Sequential mutation of a nanobody against a winged helix-turn-helix regulator

The target is a winged helix-turn-helix transcriptional regulator from Blautia, possibly one domain of a longer protein; proteins of this fold typically bind DNA. The binder is a nanobody of 121 residues. Both chains are numbered sequentially from their first residue, not by an antibody scheme.

Target sequence: MLNRKDFLFMKILYKEKCTSYFISMTMREVAAEVGTSKSTVYRSFLKLLEKGLIKKGCLSEKAETYYLTEKGIKTIENGGYEEC
Starting nanobody sequence: QVQLVESGGGLVQAGGSLRLSCAASGFTSKIVIVWWYRQAPGKEREWVAAILADSTVAWYADSVKGRFTISRDNAKNTVYLQMNSLKPEDTAVYYCNVDTFNPGDELLEYWGQGTQVTVSA

This is the structural model for those sequences.
């Protein structure tokens, strides 16, 4: 089940064109962008990873990065929330 | 005190245009995303457009794509909705909505009072 935070974080990845292994963002960068904690982003990203909406990208200075999969892009293309 | 104030609504003939404004004030937390929603009589509130703060990246509902444009003026802390080629089906109360994270890492949403848009045939 995706919530408002999940869609927001995916929109941030989309805005930054994080749609490939090589163009990807760290959780710290996403957290800083929206003004929340890394742990809040982490809990959402666990769900997004499990659902195949994001994947791990290349390391950035030893930090994990993440990007939207094709499924993830399709999920946010209409821009609305998909509440369950 | 946090405030969102919509303005620019009114009565317009089909095919006409209106520009709505949403002025934000009193926020101490970063606004992350701004939405426009609308609610027609007897219908559920529906999203219309969204724009990320600090970005030109925007999303639109299929029903308004190509006719409506969301934009913002960072200097005025204001978001606009330019509505062109208006149809009677666009008649609704239009609401501004923003999301912020509070210090407790909860995503909070704030709503304006709404502005009426009426499109006559």
């Amino acid at each position: 089940m995706l919530n408002r935070k999940d869609f927001l974080f995916m929109k941030i990845l989309y805005k930054e064109k994080c749609t490939s292994y090589f163009i990807s963002m760290t959780m710290r960068e996403v957290a800083a962008e929206v003004g929340t904690s890394k742990s809040t982003v982490y809990r959402s990203f666990l769900k997004l990873l499990e659902k195949g909406l994001i994947k791990k990208g290349c390391l950035s200075e030893k930090a994990e990065t993440y990007y939207l999969t094709e499924k993830g892009i399709k999920t946010i293309e209409n821009g609305g929330y998909e509440e369950c | 005190q946090v405030q969102l104030v919509e303005s620019g609504g009114g009565l317009v003939q089909a095919g006409g245009s209106l520009r709505l404004s949403c002025a934000a004030s009193g926020f101490t937390s970063k606004i992350v995303i701004v939405w426009w929603y609308r609610q027609a009589p007897g219908k559920e509130r529906e999203w219309v457009a969204a724009i990320l703060a600090d970005s030109t990246v925007a999303w639109y509902a299929d029903s308004v794509k190509g006719r409506f444009t969301i934009s913002r003026d960072n200097a005025k802390n204001t978001v606009y909705l330019q509505m062109n080629s208006l149809k009677p089906e666009d008649t609704a109360v239009y609401y501004c909505n923003v999301d912020t994270f509070n210090p407790g890492d909860e995503l909070l949403e704030y709503w304006g009072q709404g502005t009426q848009v009426t499109v006559s045939a």

All structures and rankings described here are computed, and no experiment stands behind them.

The modelled site centers on a helical stretch of the target that carries R4, K5, L8, K11, I12 and K15, greasy residues among basic ones. Beside it lie E33 and V34, the loop residues T36 and S37, and a further patch around I76 and G79. In the starting nanobody, CDR3 covers one end: N97 hydrogen-bonds to R4, D99 and E109 form salt bridges with R4, F101 sits among K5, L8, F9, V34 and T36, L107 lies against R4, K5 and L8, and D105 hydrogen-bonds to T36 and S37. CDR1 places V32 and I33 over L8, while CDR2 sets L52, S55, V57 and W59 along K11, I12, Y14 and K15. Each mutant below is built on the incumbent, the best design so far, and compared with it.

The first mutant carries D to N at position 99 and L to K at position 107, both in CDR3. It ranks far lower, and the incumbent stays. In the incumbent, D99 pairs with the target's R4, and L107 packs against R4, K5 and L8. The mutant has no dependable modelled pose, so its contacts cannot be read. A likely reason is charge: asparagine gives up the attraction to R4, and lysine adds a positive group beside R4 and K5.

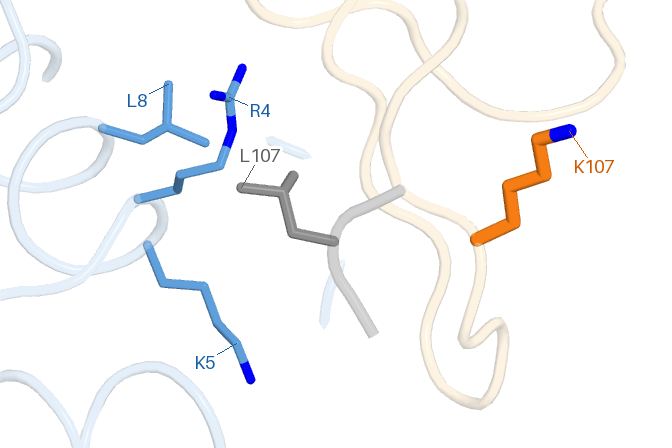
The mutation L107K (orange) over the original leucine (gray), laid onto the earlier design's pose, with target residues R4, K5 and L8 in blue. Here and below, any dashes link polar atoms that lie close in one sampled model; a bond that most other predictions lack is treated as absent in the text.

Next come E to D at position 106 and E to Y at position 109, late in CDR3. Predicted binding is reduced, plainly but not drastically, and the incumbent is kept. Residue 106 has no steady target contact before or after. At 109, the glutamate's salt bridge with R4 disappears, though the tyrosine still packs against R4. The bulky ring may suit this spot poorly, but the two mutations are not separated.

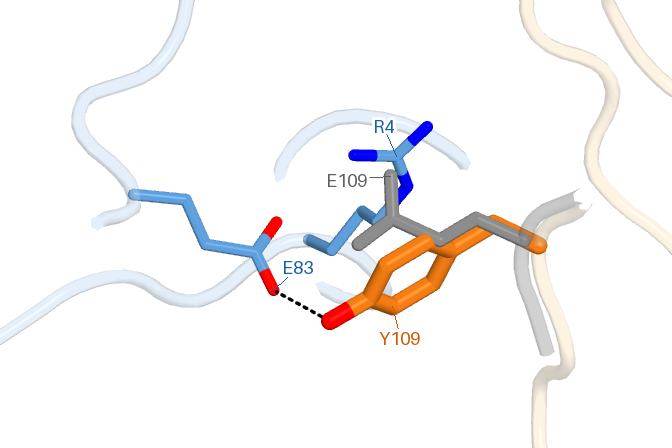
The mutation E109Y, with target residues R4 and E83.

The following mutant combines I to V at position 33 in CDR1 with F to Y at position 101 in CDR3. The calculation strongly disfavors it, and it is set aside. I33 had rested on L8 and K11, and F101 among K5, L8, F9, V34 and T36. No trustworthy arrangement replaces these contacts. Tyrosine's added hydroxyl may sit badly in so greasy a setting, but valine's smaller side chain could also contribute.

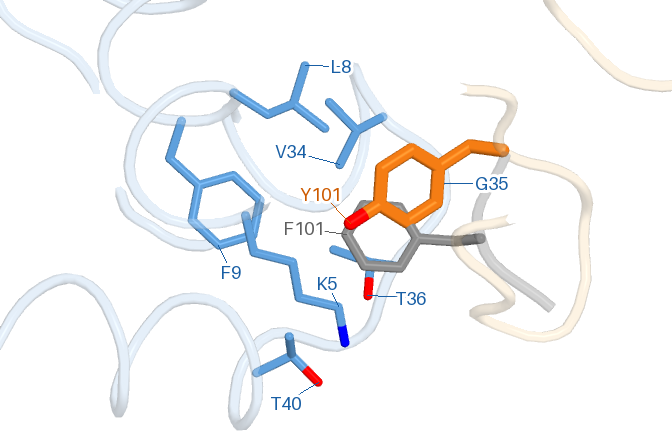
The mutation F101Y, with target residues including K5, L8, F9, V34 and T36.

In CDR2, L to T at position 52 is paired with S to K at position 55. Predicted affinity decreases sharply, leaving the incumbent in place. L52 had packed on K11, I12 and K15, and S55 on K15; the mutant's own contacts are too uncertain to describe. The plausible inference is that threonine offers less greasy surface, while lysine brings a positive charge towards the basic K15.

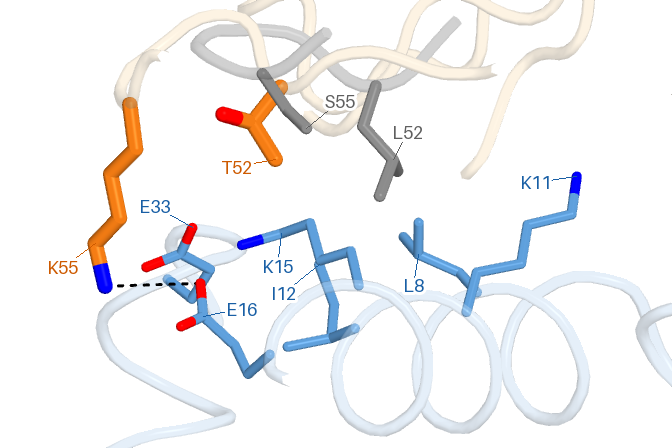
The mutations L52T and S55K, with target residues including K11, I12 and K15.

Three mutations then arrive together: S to R at position 29 and I to M at position 33, both in CDR1, and E to D at position 109 in CDR3. This mutant ranks higher and becomes the incumbent. Its contacts do not explain the gain. R29 makes no steady contact, M33 keeps K11 but loses L8, and D109 still packs on R4 without the salt bridge that E109 had made. The improvement belongs to the trio, not to any one member.

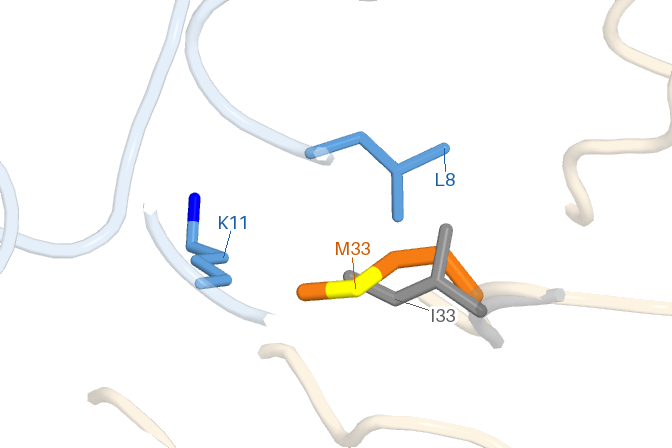
The mutation I33M, with target residues L8 and K11.

On this new background, T to V at position 100 and L to V at position 108 are introduced in CDR3. The pair is predicted to boost binding, and the mutant is the new incumbent. Neither position steadily touches the target, before or after, so direct contact cannot account for the result. An effect on the loop itself is possible, but the contacts do not show one.

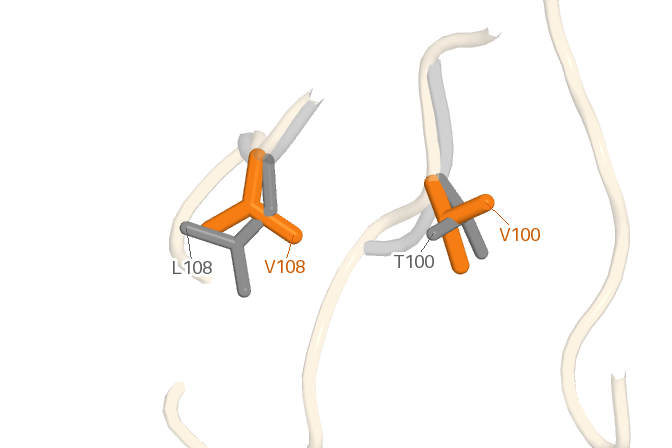
The mutations T100V and L108V, with no target residue close enough to be drawn.

V to T at position 32 in CDR1 is now joined by F to L at position 101 and L to Y at position 107 in CDR3. Predicted binding is greatly reduced; the incumbent remains. V32 had packed on L8 and V34, F101 among K5, L8, F9, V34 and T36, and L107 on R4, K5 and L8. All three belong to the greasy core of the interface, and the mutant has no reliable pose. Leucine at 101 stays greasy but loses the aromatic ring, which may matter here.

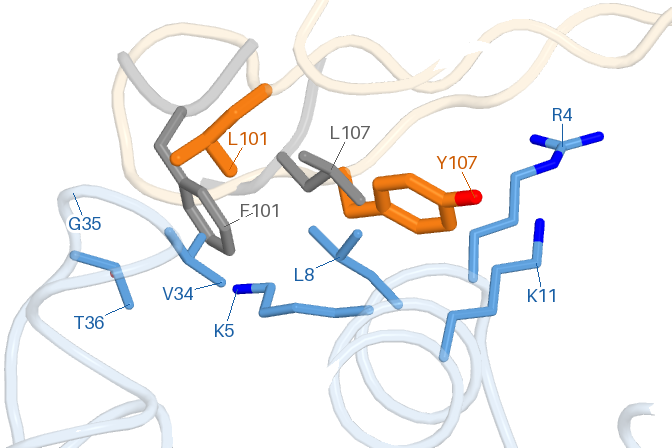
The mutations F101L and L107Y, with target residues including R4, K5, L8 and V34.

The next mutant has R to Y at position 29, D to R at position 99 and L to V at position 107. It ranks far lower and is not carried forward. R29 had made only marginal contact with G35, whereas D99 held its salt bridge with R4 and L107 its packing on R4, K5 and L8. The new interface cannot be modelled with confidence. Arginine at 99 sets positive against positive at R4, a likely cost, though the other two changes may add to it.

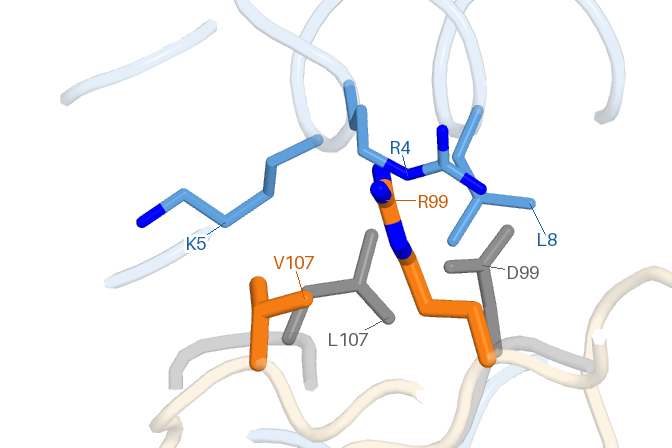
The mutations D99R and L107V, laid onto the earlier design's pose, with target residues R4, K5 and L8.

W to M at position 59 in CDR2 comes with D to W at position 99 and L to Y at position 107. The calculation disfavors this mutant by a wide margin, so the incumbent holds. W59 had packed on K11, Y14 and E77 and hydrogen-bonded to the backbone of I76. D99 and L107 had engaged R4 as before. With no settled pose, the losses cannot be divided, but tryptophan at 99 certainly lacks the negative charge that had faced R4.

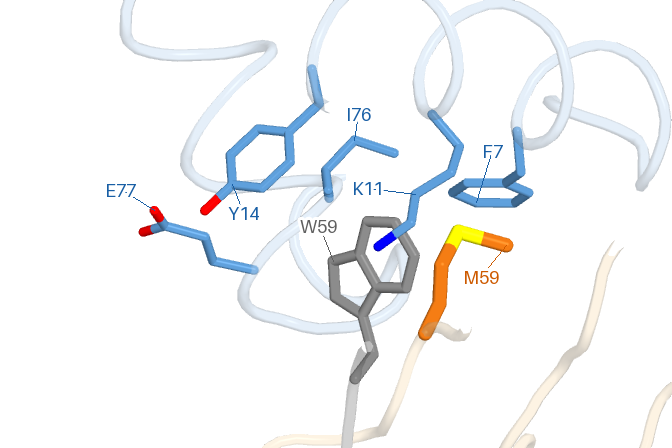
The mutation W59M, with target residues including K11, Y14, I76 and E77.

The same W to M at position 59 is then tried with N to Q at position 97 in CDR3. Predicted affinity again falls steeply, and the mutant is dropped. N97 had hydrogen-bonded to R4. Glutamine has the same amide on a longer chain, while methionine lacks tryptophan's aromatic ring and its hydrogen bond to the I76 backbone. Either change could be costly, and the modelled pose is too uncertain to choose between them.

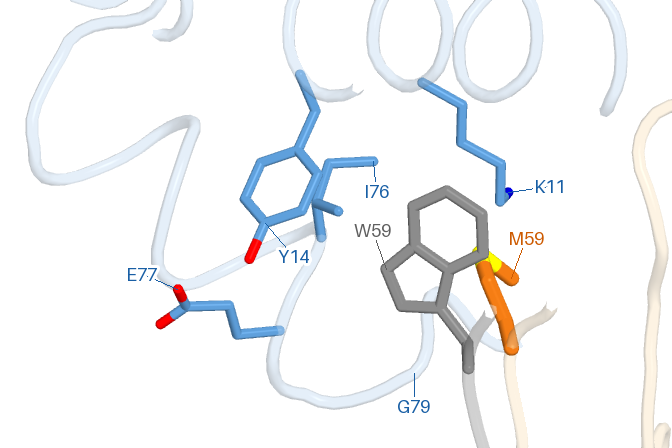
The mutation W59M, with target residues including K11, Y14, I76 and G79.

N to L at position 97 and F to Y at position 101 form the next pair. The mutant ranks far below the incumbent, which stays. Here the interface can be read. L97 only grazes R4, where N97 had hydrogen-bonded, and Y101 keeps K5, L8, V34 and T36 but loses F9. W59 also loses E77. D105 gains a hydrogen bond to the S37 backbone, and D109 a salt bridge with R4, yet neither rescues the ranking. Greasy leucine seems a poor partner for charged R4.

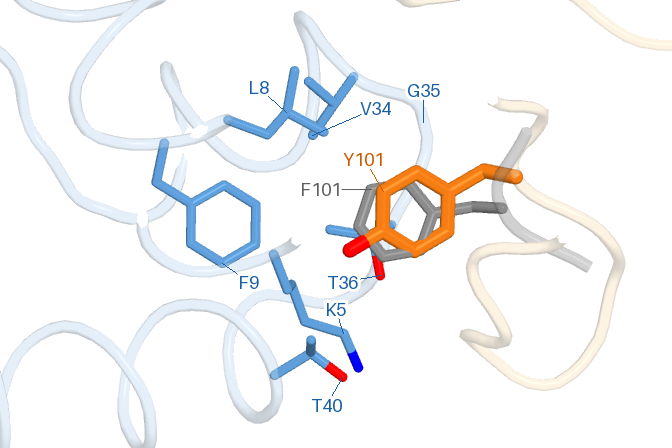
The mutation F101Y, with target residues including K5, L8, F9, V34 and T36.

L to I at position 52 now accompanies F to W at position 101. Predicted binding is much reduced, and the incumbent is retained. On the face of it the swaps look harmless: I52 keeps K11, I12 and K15, and W101 keeps every F101 contact and adds a hydrogen bond to the V34 backbone. Elsewhere, D105 and W35 gain contacts, but K30 and W59 lose their hydrogen bonds to the backbones of E33 and I76, and V32 loses V34. The larger tryptophan may disturb its surroundings.

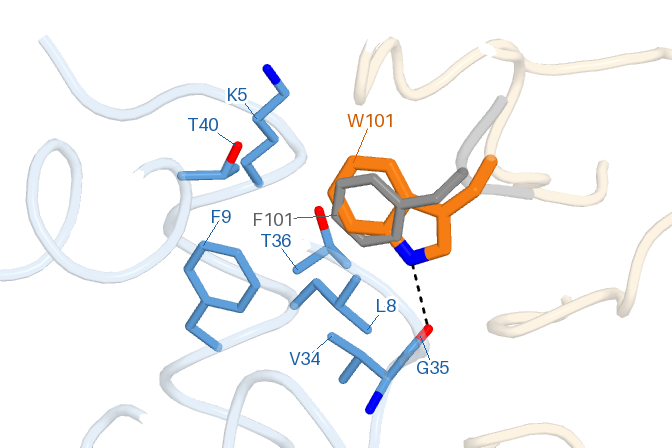
The mutation F101W, with target residues including K5, L8, F9, V34 and T36.

Three CDR3 mutations follow: D to G at position 99, F to S at position 101 and D to S at position 105. Together they are predicted to diminish binding severely, and the incumbent is unchanged. They remove the acid facing R4, the aromatic ring near F9 and V34, and the aspartate hydrogen-bonded to T36 and S37. No dependable pose remains. Small side chains probably leave too little charge and greasy surface here, though the share of each loss is unknown.

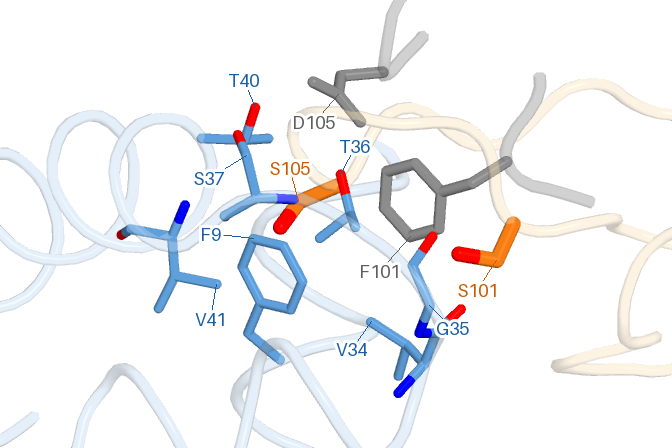
The mutations F101S and D105S, laid onto the earlier design's pose, with target residues including F9, V34, T36 and S37.

V to L at position 32 in CDR1 is combined with V to L at position 57 in CDR2. Predicted binding is improved, and this mutant takes over as the incumbent. L32 still packs on L8 and V34, and L57 on Y14 and K15. Some contacts nearby are lost: M33 with L8, W47 with G79 and W59 with Y14. The larger greasy side chains may fill their places better, but the two are not tested apart.

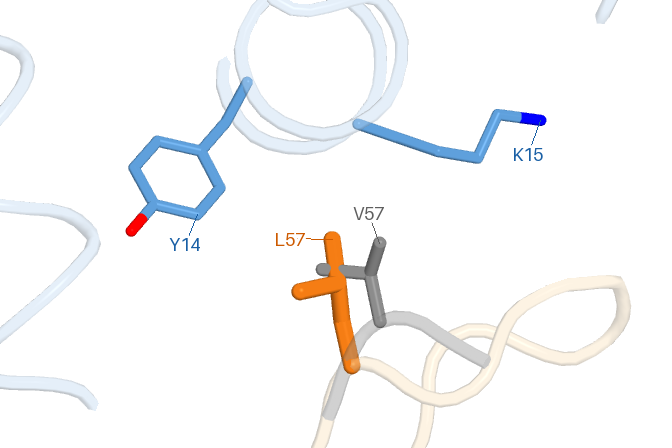
The mutation V57L, with target residues Y14 and K15.

F to T at position 101 is next paired with L to W at position 107. The mutant falls far down the ranking and is discarded. In the incumbent, F101 packs on K5, F9, V34 and T36, and L107 on R4, K5 and L8; the mutant's pose is unreliable. Threonine is smaller, more polar and not aromatic, which plausibly weakens the contact at 101, while tryptophan may be too bulky for 107.

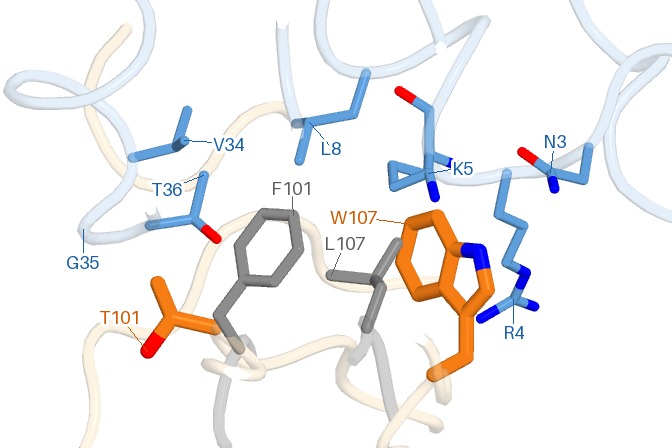
The mutations F101T and L107W, laid onto the earlier design's pose, with target residues including R4, K5, L8, V34 and T36.

The next mutant has T to D at position 56, N to D at position 102 and D to Q at position 109. Its predicted binding is essentially unchanged, so the incumbent is kept. Residues 56 and 102 make no steady contact in either version. Q109 packs on R4, which D109 had only grazed. E106 gains a salt bridge with K5 and F101 regains L8, but Y37 loses its hydrogen bond to R4. These gains and losses may offset each other.

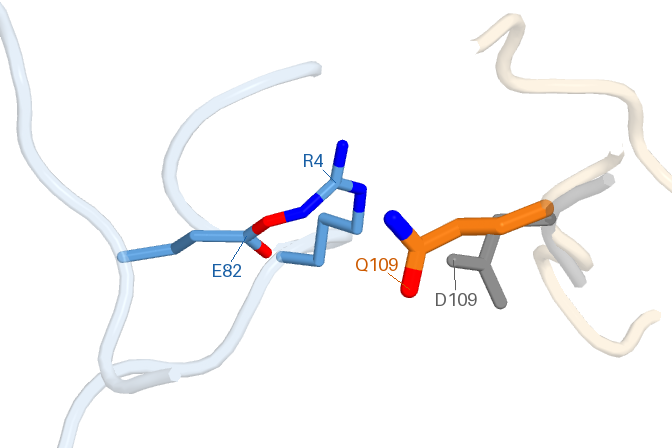
The mutation D109Q, with target residues R4 and E82.

R to F at position 29, W to E at position 35 and W to F at position 59 are then combined. The calculation disfavors the mutant heavily, and the incumbent stands. E35 forms a salt bridge with R4, where W35 had packed, and D109 gains one too. F59 keeps K11 and I76 but loses the hydrogen bond to the I76 backbone, which phenylalanine cannot make. L52 also loses I12. The lost bond may matter, although three mutations share the result.

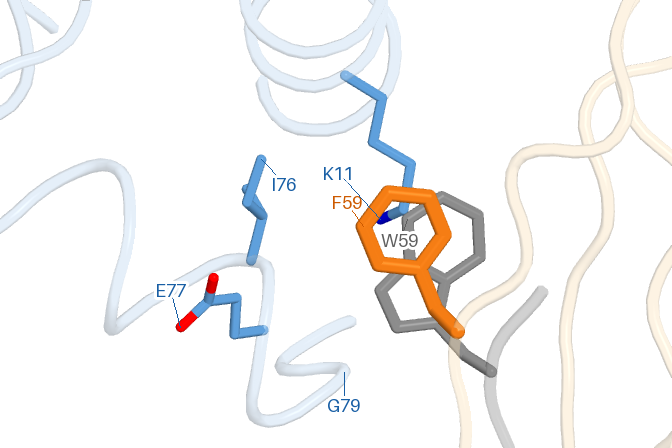
The mutation W59F, with target residues including K11, I76 and G79.

L to Q at position 32 is tested with D to N at position 99. The mutant ranks lower, by a clear but not extreme margin, and is not adopted. Q32 keeps L8 and V34 and even adds a hydrogen bond to the V34 backbone. N99, however, barely reaches R4, and the hydrogen bonds from Y37 and N97 to R4 vanish. A new salt bridge from D109 to R4 does not make up for this. The loss of negative charge at 99 is the likeliest reason.

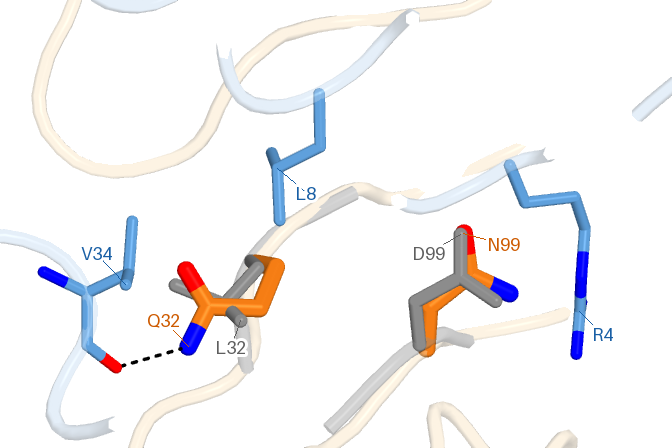
The mutations L32Q and D99N, with target residues R4, L8 and V34.

The overall best design is therefore the mutant that introduced L32 and L57. It also carries R29, M33, V100, V108 and D109, and it ranks far higher than the starting nanobody.

Final nanobody sequence: QVQLVESGGGLVQAGGSLRLSCAASGFTRKILMVWWYRQAPGKEREWVAAILADSTLAWYADSVKGRFTISRDNAKNTVYLQMNSLKPEDTAVYYCNVDVFNPGDELVDYWGQGTQVTVSA

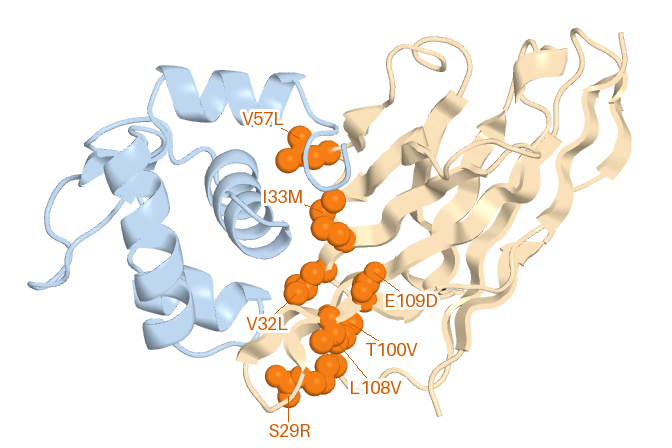
The whole final complex, with the target in pale blue, the binder in pale orange, and the side chains that differ from the start as orange spheres.

Taken together, the predictions favor a binder that matches greasy surface to the target's L8, F9, I12 and V34 and negative charge to its R4. Binder position 101 calls for phenylalanine: tyrosine, tryptophan, leucine, serine and threonine all appear in much weaker mutants, though never alone. Position 107 favors leucine over lysine, tyrosine, valine or tryptophan, with the same reservation. Position 99 favors aspartate facing R4; neutral or positive replacements all accompany losses. Asparagine at 97, aspartate at 105 and tryptophan at 59 also look worth keeping, on thinner evidence. In CDR2, leucine at 52 is the safer choice, and lysine at 55, near K15, is best avoided. Leucine at 32 and 57 and methionine at 33 belong to improved combinations, as do the valines at 100 and 108, whose benefit the contacts leave unexplained. Position 109 seems more forgiving: aspartate and glutamine both appear in designs that hold up, while tyrosine does not. The broader lesson is that a new hydrogen bond or salt bridge does not guarantee a better ranking when established contacts are disturbed.